Designing a helical minibinder against sirohydrochlorin cobaltochelatase

The binder covers a surface made mostly of loops on sirohydrochlorin cobaltochelatase from Methanobacteriaceae. A stretch rich in proline and asparagine leads into a run of valines and then an acidic patch, and the binder's two helices lie across this surface. All structures and outcomes here are computer predictions, and none has been measured.

Target sequence: MNSKLEKDSQDTGILLIGHGSNLPYNNEVIKTIAEKYIENSGDYPIETGFMQLSKPSIPEAFNKLKEKDVKKVIALPIFLAHGIHTKLDIPTALGLNPQPIENYPVSNVSTSDVVEFDGEIIYLEPLGADDKIVEIIQNRVNKYL

Starting binder: NERRRRLIARLKAQLKELERQLPASEYKLYEIQQEQARIEASEASTEEEKEDVANRKASTQFYIRIAKGLIERVKRRIARAEAQQ

Co-folded model of the target and the binder:
């Protein structure tokens, strides 16, 4: 007898967004994070997409969520801080409004097909200077102090 | 239906915000162009100053192009959604 208390979670998809690289390292880290999230967080549809170079792209990953008939997508850029990609490239690819940013090398902007989605997209902030990140750094540094 | 109405409302709000922001960016471009002309006319200007203003000009022009494209895309989506009513 399953509860209807999780109805909103069945309508919600999660998109984890990585930078992407022609080397495997970023891809492997982002996908491992997604696997660990699934193990701890239940039955939400989760996809990983990459801003550039790696597959799947942001539109490709988003389309996998649309195939699961979600009505809302929570998109989290797995970046430490804001930059041109989180303020311009990624919002543009999601069909959201980019920020008016000045003074950057235009050649660094990634291009992508643009997602079209009739539901709600919630675009979250990067990870930031979270205390848990400081704990990870301390644990690694302290081994050699 | 209700889902379509919510979509149209979100798209119209998005469009309104883009159309509100775009004139400010276009005015910023005008200011940058005036600054560039002054820098290029000055014998005291450095190459670093010239490169900085060129980057700010290119960045602002790029944003304006993206914003205009998004405006047209959102307008098309609104029209499609309204035609289904």
């Amino acid at each position: 007898m399953n509860s209807k208390l999780e109805k909103d979670s069945q309508d919600t998809g999660i998109l984890l967004i990585g930078h992407g690289s022609n080397l495997p390292y970023n891809n492997e880290v982002i996908k491992t994070i997604a696997e660990k999230y699934i193990e701890n967080s239940g039955d939400y549809p989760i996809e990983t997409g990459f801003m550039q170079l790696s597959k799947p792209s942001i539109p490709e990953a988003f389309n996998k969520l649309k195939e699961k008939d979600v009505k809302k997508v929570i998109a989290l850029p797995i970046f430490l801080a804001h930059g041109i990609h989180t303020k311009l490239d990624i919002p543009t690819a999601l069909g959201l409004n980019p920020q008016p940013i000045e003074n950057y090398p235009v050649s660094n902007v990634s291009t992508s097909d643009v997602v079209e989605f009739d539901g709600e997209i919630i675009y979250l902030e990067p990870l930031g200077a979270d205390d848990k990140i400081v704990e990870i750094i301390q644990n690694r540094v302290n081994k050699y102090l | 239906n209700e889902r379509r109405r919510r979509l149209i409302a979100r798209l119209k709000a998005q469009l309104k915000e883009l159309e509100r922001q775009l004139p400010a960016s276009e005015y910023k471009l005008y200011e940058i162009q005036q600054e560039q002309a002054r820098i290029e006319a000055s014998e005291a200007s450095t190459e670093e100053e010239k490169e900085d203003v060129a980057n700010r000009k290119a960045s602002t022009q790029f944003y304006i192009r993206i914003a205009k494209g998004l405006i047209e895309r959102v307008k098309r989506r609104i029209a499609r959604a309204e035609a289904q009513q």

Each trial applies its changes to the baseline, the best design so far. Because changes come in groups, any explanation of an outcome is an inference.

Trial 1 combines L18->V, S25->Q and R80->K, and predicted affinity decreases sharply. In the first helix, the shorter valine only grazes target N97, against which leucine packed, although glutamine reaches target P100. In the second, lysine fails to keep arginine's salt bridge to target E116. Binder S59 also loses hydrogen bonds to the target loop, so the losses seem to outweigh the new packing.

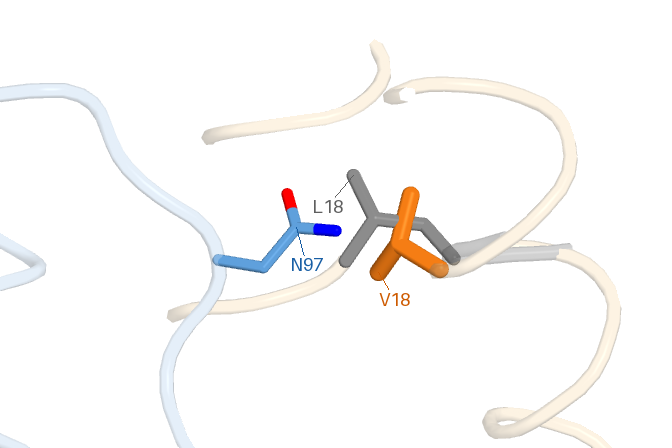
L18->V beside target N97, with the old side chain gray, the new one orange and target residues blue. Only one of the repeated predictions is pictured each time, with dashes for its possible hydrogen bonds; the discussion ignores those that don't recur across predictions.

In trial 2, F62->W, L70->F and R77->T are predicted to diminish binding greatly. The complex cannot be placed reliably, leaving only the old contacts as a guide. Larger rings may crowd target L88, V106 and V109 around binder position 62, and N97 beside position 70. Threonine cannot replace arginine's salt bridges to target E116 and D118.

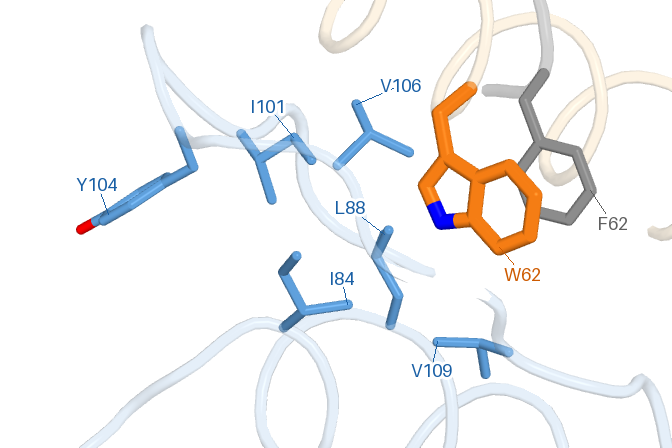
F62->W among target L88, Y104, V106 and V109.

With R10->H, R56->N and R80->Y in trial 3, computed binding goes far down and the pose is uncertain. The three arginines had hydrogen-bonded to the backbone of target D118 and G119, packed against N103 and paired with E116, respectively. Their replacements give up reach and positive charge on an acidic surface.

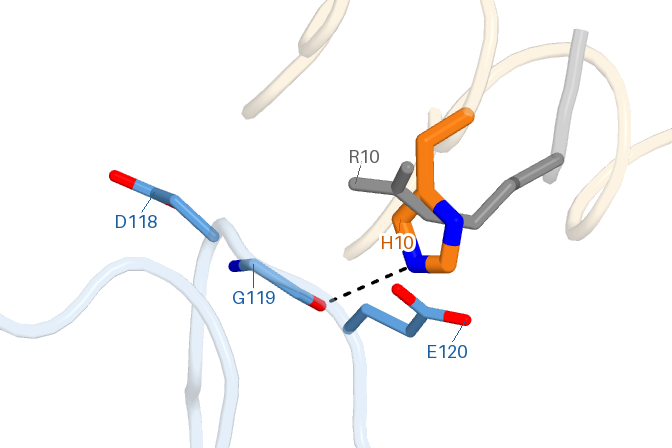
R10->H near target D118, G119 and E120.

Trial 4 introduces E17->Q, Y63->F and R73->Y. Predicted affinity decreases steeply, and no dependable pose emerges. Binder E17 had little contact with target N97, whereas Y63 lay against target P98, Q99 and P100, and R73 against V114. Losing a hydroxyl or substituting a rigid ring could matter, but the contacts do not settle it.

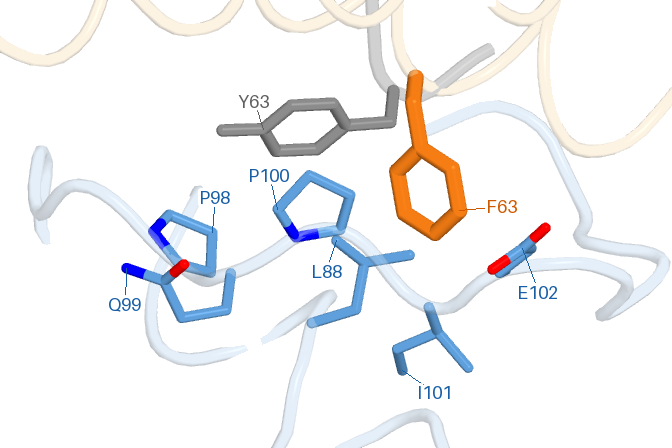
Y63->F beside target P98, Q99 and P100.

R3->E, L70->N and R77->V, in trial 5, are predicted to diminish binding severely, leaving the placement unresolved. Glutamate should relieve repulsion from target K71. However, asparagine puts a polar group where leucine packed against target N97, and valine can form no salt bridge to the acidic patch.

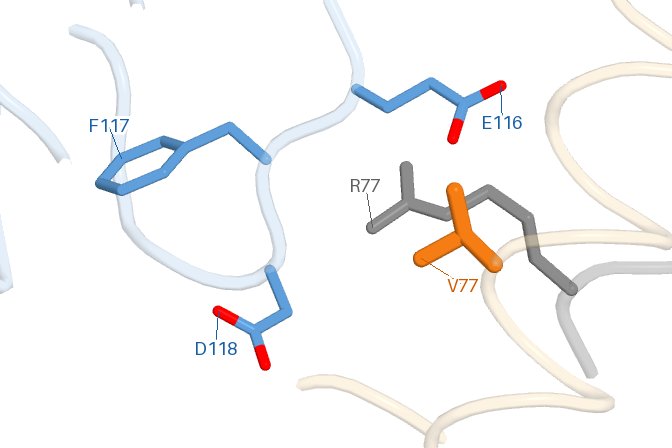
R77->V near target E116, F117 and D118.

Trial 6 makes L7->V, R10->K and R77->Q, and computed binding goes down markedly, with no trustworthy pose. All three positions faced target D118. Valine has less reach than leucine, lysine fewer hydrogen-bond donors than arginine, and glutamine no charge, so these mild substitutions may together loosen one region.

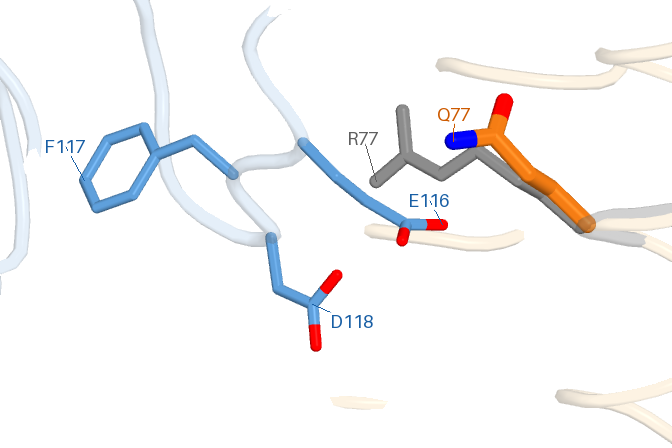
R77->Q laid onto the baseline pose near target E116, F117 and D118.

For L7->F, E17->D and D52->P in trial 7, the decrease in predicted affinity is large and the binder's position is unclear. Phenylalanine may be too bulky where leucine met target D118, and aspartate shortens a marginal contact with N97. Proline removes the side chain that hydrogen-bonded to target N103 and may distort the second helix.

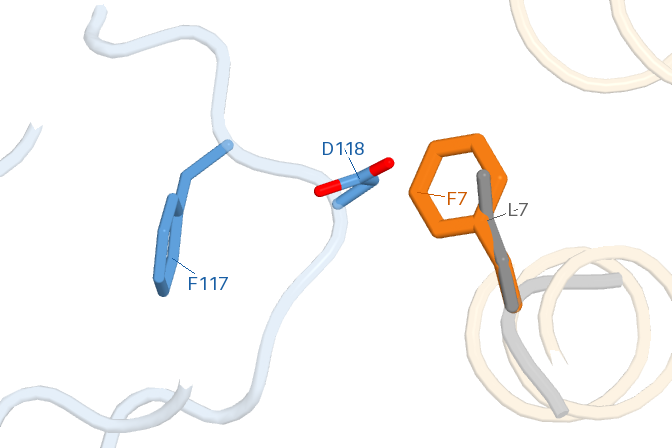
L7->F beside target F117 and D118.

Trial 8 brings together L7->D, K28->R and R73->N. Computed binding goes down substantially, without a reliable pose. Aspartate would place a negative charge beside target D118, and asparagine offers target V114 little to pack against. Arginine retains the charge that paired with target E102, making it the least obvious cause.

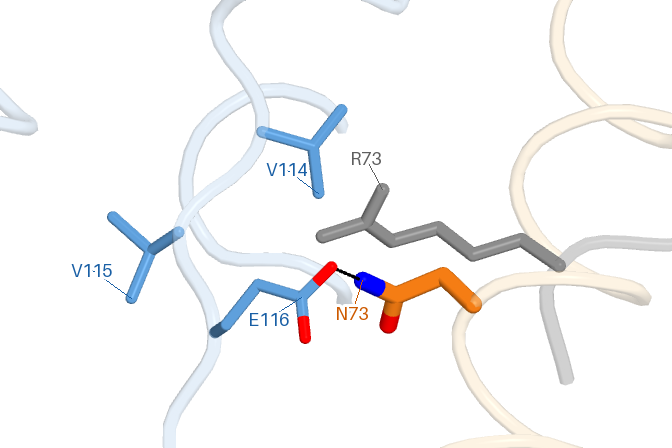
R73->N near target V114, V115 and E116.

Q14->R, L18->F and L70->S make up trial 9 and are predicted to diminish binding heavily. No pose is well defined. All three original residues packed around target N97, and glutamine also hydrogen-bonded to it and to the G95 backbone. Enlarging two and shrinking the third plausibly spoils that fit.

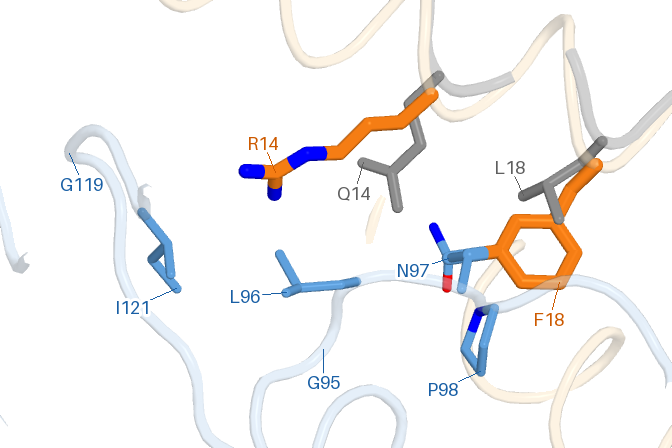
Q14->R and L18->F near target G95, L96, N97 and P98.

In trial 10, K28->R, F62->H and Q84->R increase predicted affinity, and all three enter the baseline. Binder R28 preserves the salt bridge to target E102. The smaller, more polar histidine packs against target Y104 and V106, giving up L88 and V109, while R84 in the binder's tail brushes target D118. Binder Q21 gains packing against target P100, though L70 loosens from N97. Added charge near the acidic patch may help, but no single change can be credited.

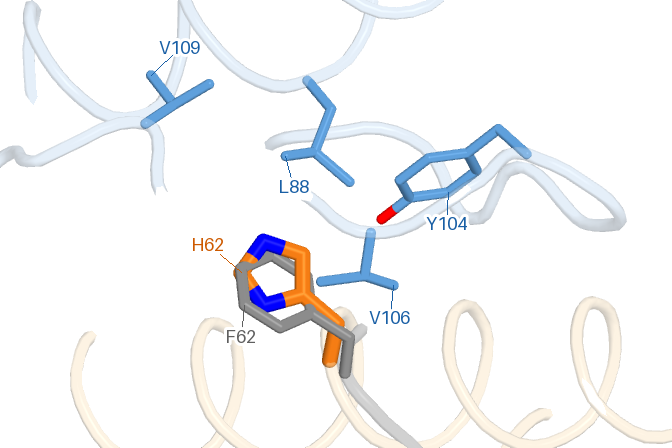
F62->H among target L88, Y104, V106 and V109.

Trial 11 applies H62->Y, Y63->A and L70->T, and computed binding goes down sharply, with the pose in doubt. Alanine removes the ring that covered target P98 through P100. Tyrosine adds bulk beside target V106, and threonine, less suited to a helix, replaces a leucine lightly touching target G95 through P98.

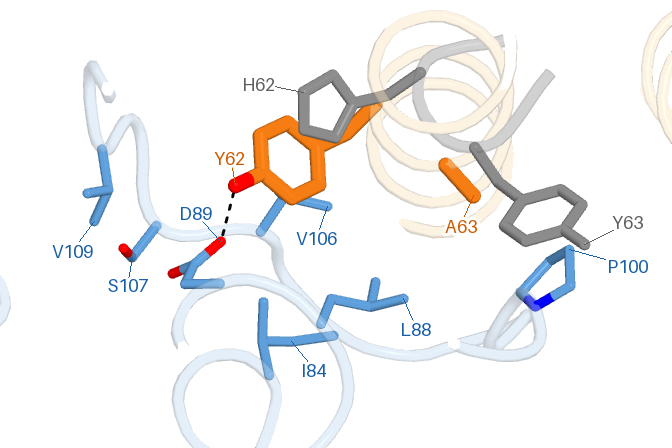
H62->Y and Y63->A near target L88, P100, V106 and V109.

Predicted affinity decreases greatly with L7->R, R10->T and Y63->F in trial 12, and no arrangement is convincing. Arginine alters the packing against target D118, and threonine is probably too short to reach the D118 and G119 backbone. Phenylalanine could still cover the target's prolines, but it has now accompanied two large losses, neither of which isolates it.

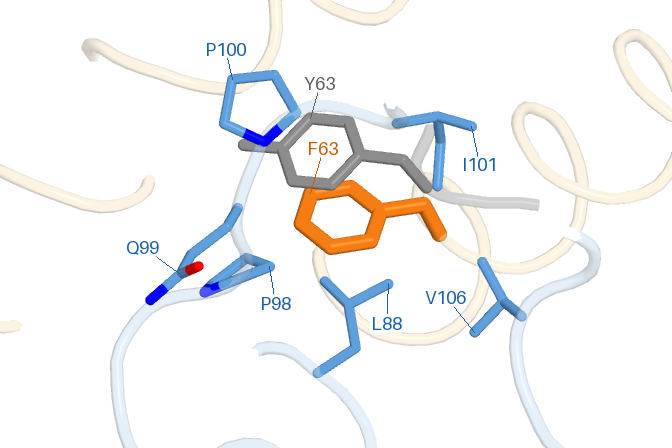
Y63->F beside target L88, P98, Q99 and P100.

Trial 13 tests R10->E, R28->Q and R73->K, which are predicted to diminish binding considerably. Glutamate makes no lasting contact, possibly repelled by target D118 and E120, and glutamine loses the salt bridge to target E102. Lysine still packs against target V114 and hydrogen-bonds to the S112 backbone, but no longer pairs with E116. Charge complementarity thus weakens at three sites.

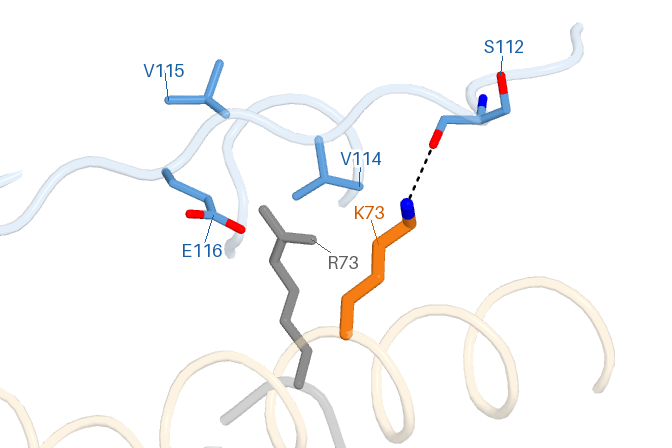
R73->K near target S112, V114 and E116.

With Q21->G, E72->P and R73->I in trial 14, predicted affinity is essentially unchanged, and the baseline stays. Glycine gives up packing against target P100, while position 72 has no stable contact before or after. Isoleucine keeps the contact with target V114 but loses its backbone hydrogen bond and the E116 salt bridge, suggesting that nonpolar packing can suffice here. A new salt bridge from binder R3 to target D11 may offset some losses.

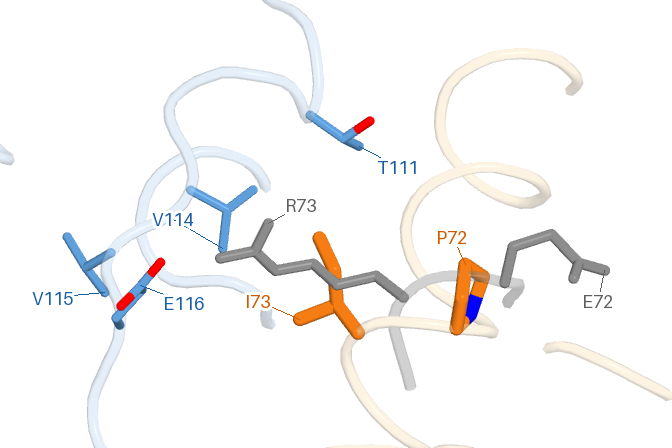
R73->I and E72->P near target T111, V114 and E116.

Computed binding goes down in trial 15, which carries R3->W, S25->N and R77->K. Tryptophan trades an unfavorable approach to target K71 for packing against D118, and asparagine loses a faint contact with P100. Lysine keeps the hydrogen bond to the target F117 backbone but neither salt bridge to E116 and D118, a plausible cost.

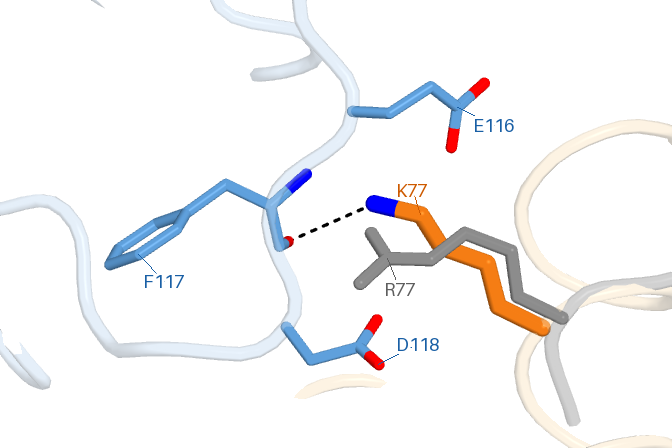
R77->K near target E116, F117 and D118.

Trial 16 joins L7->R and Y63->V with R77->K. Predicted affinity decreases drastically, and the pose cannot be trusted. Since the same lysine allowed a defined complex in trial 15, the other changes probably contribute. Valine would cover target P98 through P100 poorly, and arginine may not fit where leucine met D118.

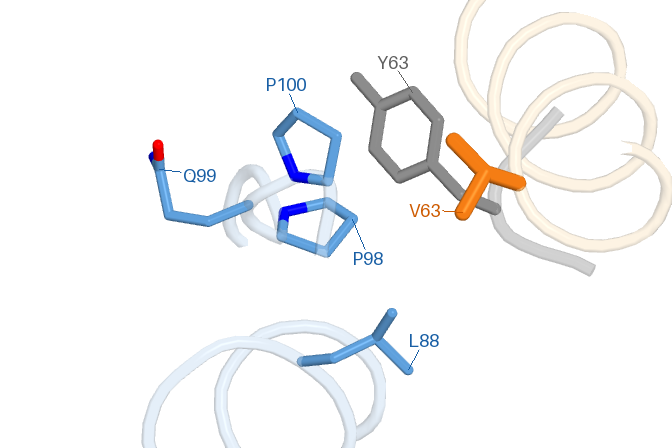
Y63->V laid onto the baseline pose near target L88, P98, Q99 and P100.

In trial 17, I32->L, N55->M and R73->I are predicted to boost binding, and all are carried forward. Leucine, like its predecessor, only skims target E102. The longer, flexible methionine packs against target N103, Y104 and P105, which asparagine hardly reached, and isoleucine again rests against V114. Binder R3 and R10 gain salt bridges to target D11 and E120. Methionine is an attractive explanation, although it is never tested alone.

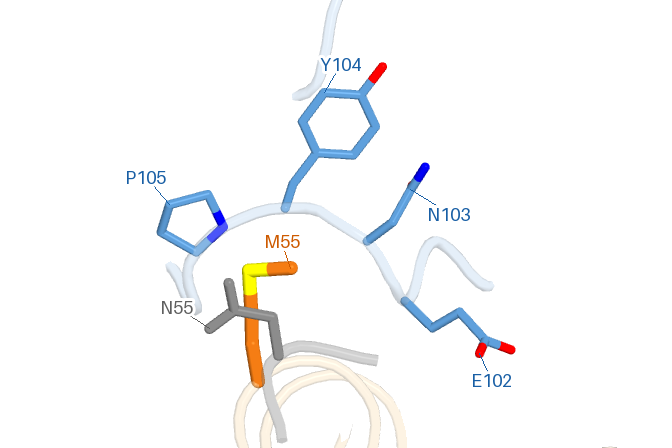
N55->M beside target N103, Y104 and P105.

Trial 18 introduces A58->Y, H62->V and L70->T, and computed binding goes far down, with no credible pose. Tyrosine may crowd target V106, which alanine just touched. Valine cannot reproduce histidine's side-chain hydrogen bonding near the target V109 backbone, and threonine would shorten a side chain now packed against target G95, P98 and T111.

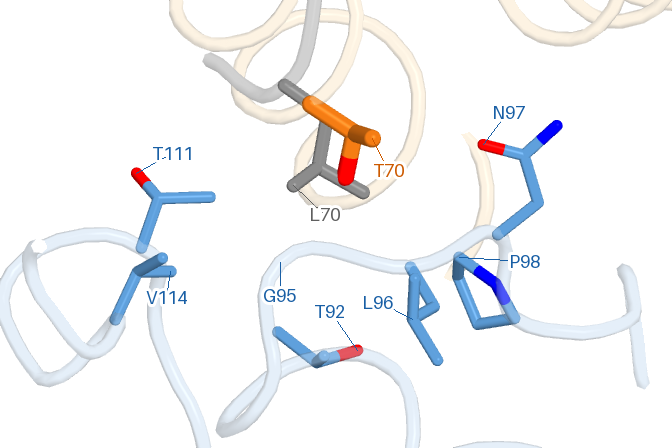
L70->T laid onto the baseline pose near target G95, P98 and T111.

The best design is that of trial 17, which carries K28->R, I32->L, N55->M, F62->H, R73->I and Q84->R. Its interface is modelled with confidence, and its predicted affinity is far above that of the starting binder.

Final binder: NERRRRLIARLKAQLKELERQLPASEYRLYELQQEQARIEASEASTEEEKEDVAMRKASTQHYIRIAKGLIEIVKRRIARAEARQ

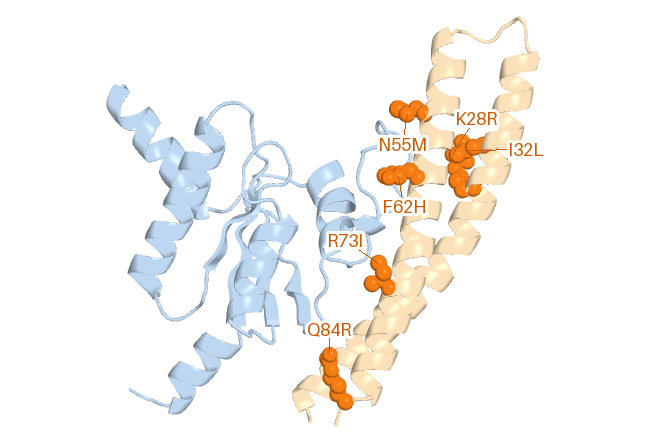
The final complex, with the target pale blue, the binder pale orange and side chains that differ from the start as orange spheres.

The predictions favor a binder that packs closely along the target's loop and surrounds it with positive charge. Binder Q14 supplies hydrogen bonds at target G95 and N97, with L18 alongside. Tyrosine at binder position 63 covers target P98 through P100, and histidine at 62 meets V106 and the V109 backbone. Aliphatic side chains suit binder positions 55, 66, 70 and 73, facing target N103 through P105, T92, P98 and V114, respectively, and leucine at 7 rests against G119.

Arginines provide the salt bridges, from binder position 3 to target D11, 6 and 10 to E120, 28 and 56 to E102, and 80 and 84 to D118. Binder R77 is also worth keeping, although it ends up hydrogen-bonded to the target V115 backbone. Every group of changes that replaces binder L7, R10, Y63, L70 or R77 lowers computed binding. With the caution that none is tested singly, the predictions argue against shortening these side chains, crowding target N97, or placing acidic residues opposite target D118 and E120.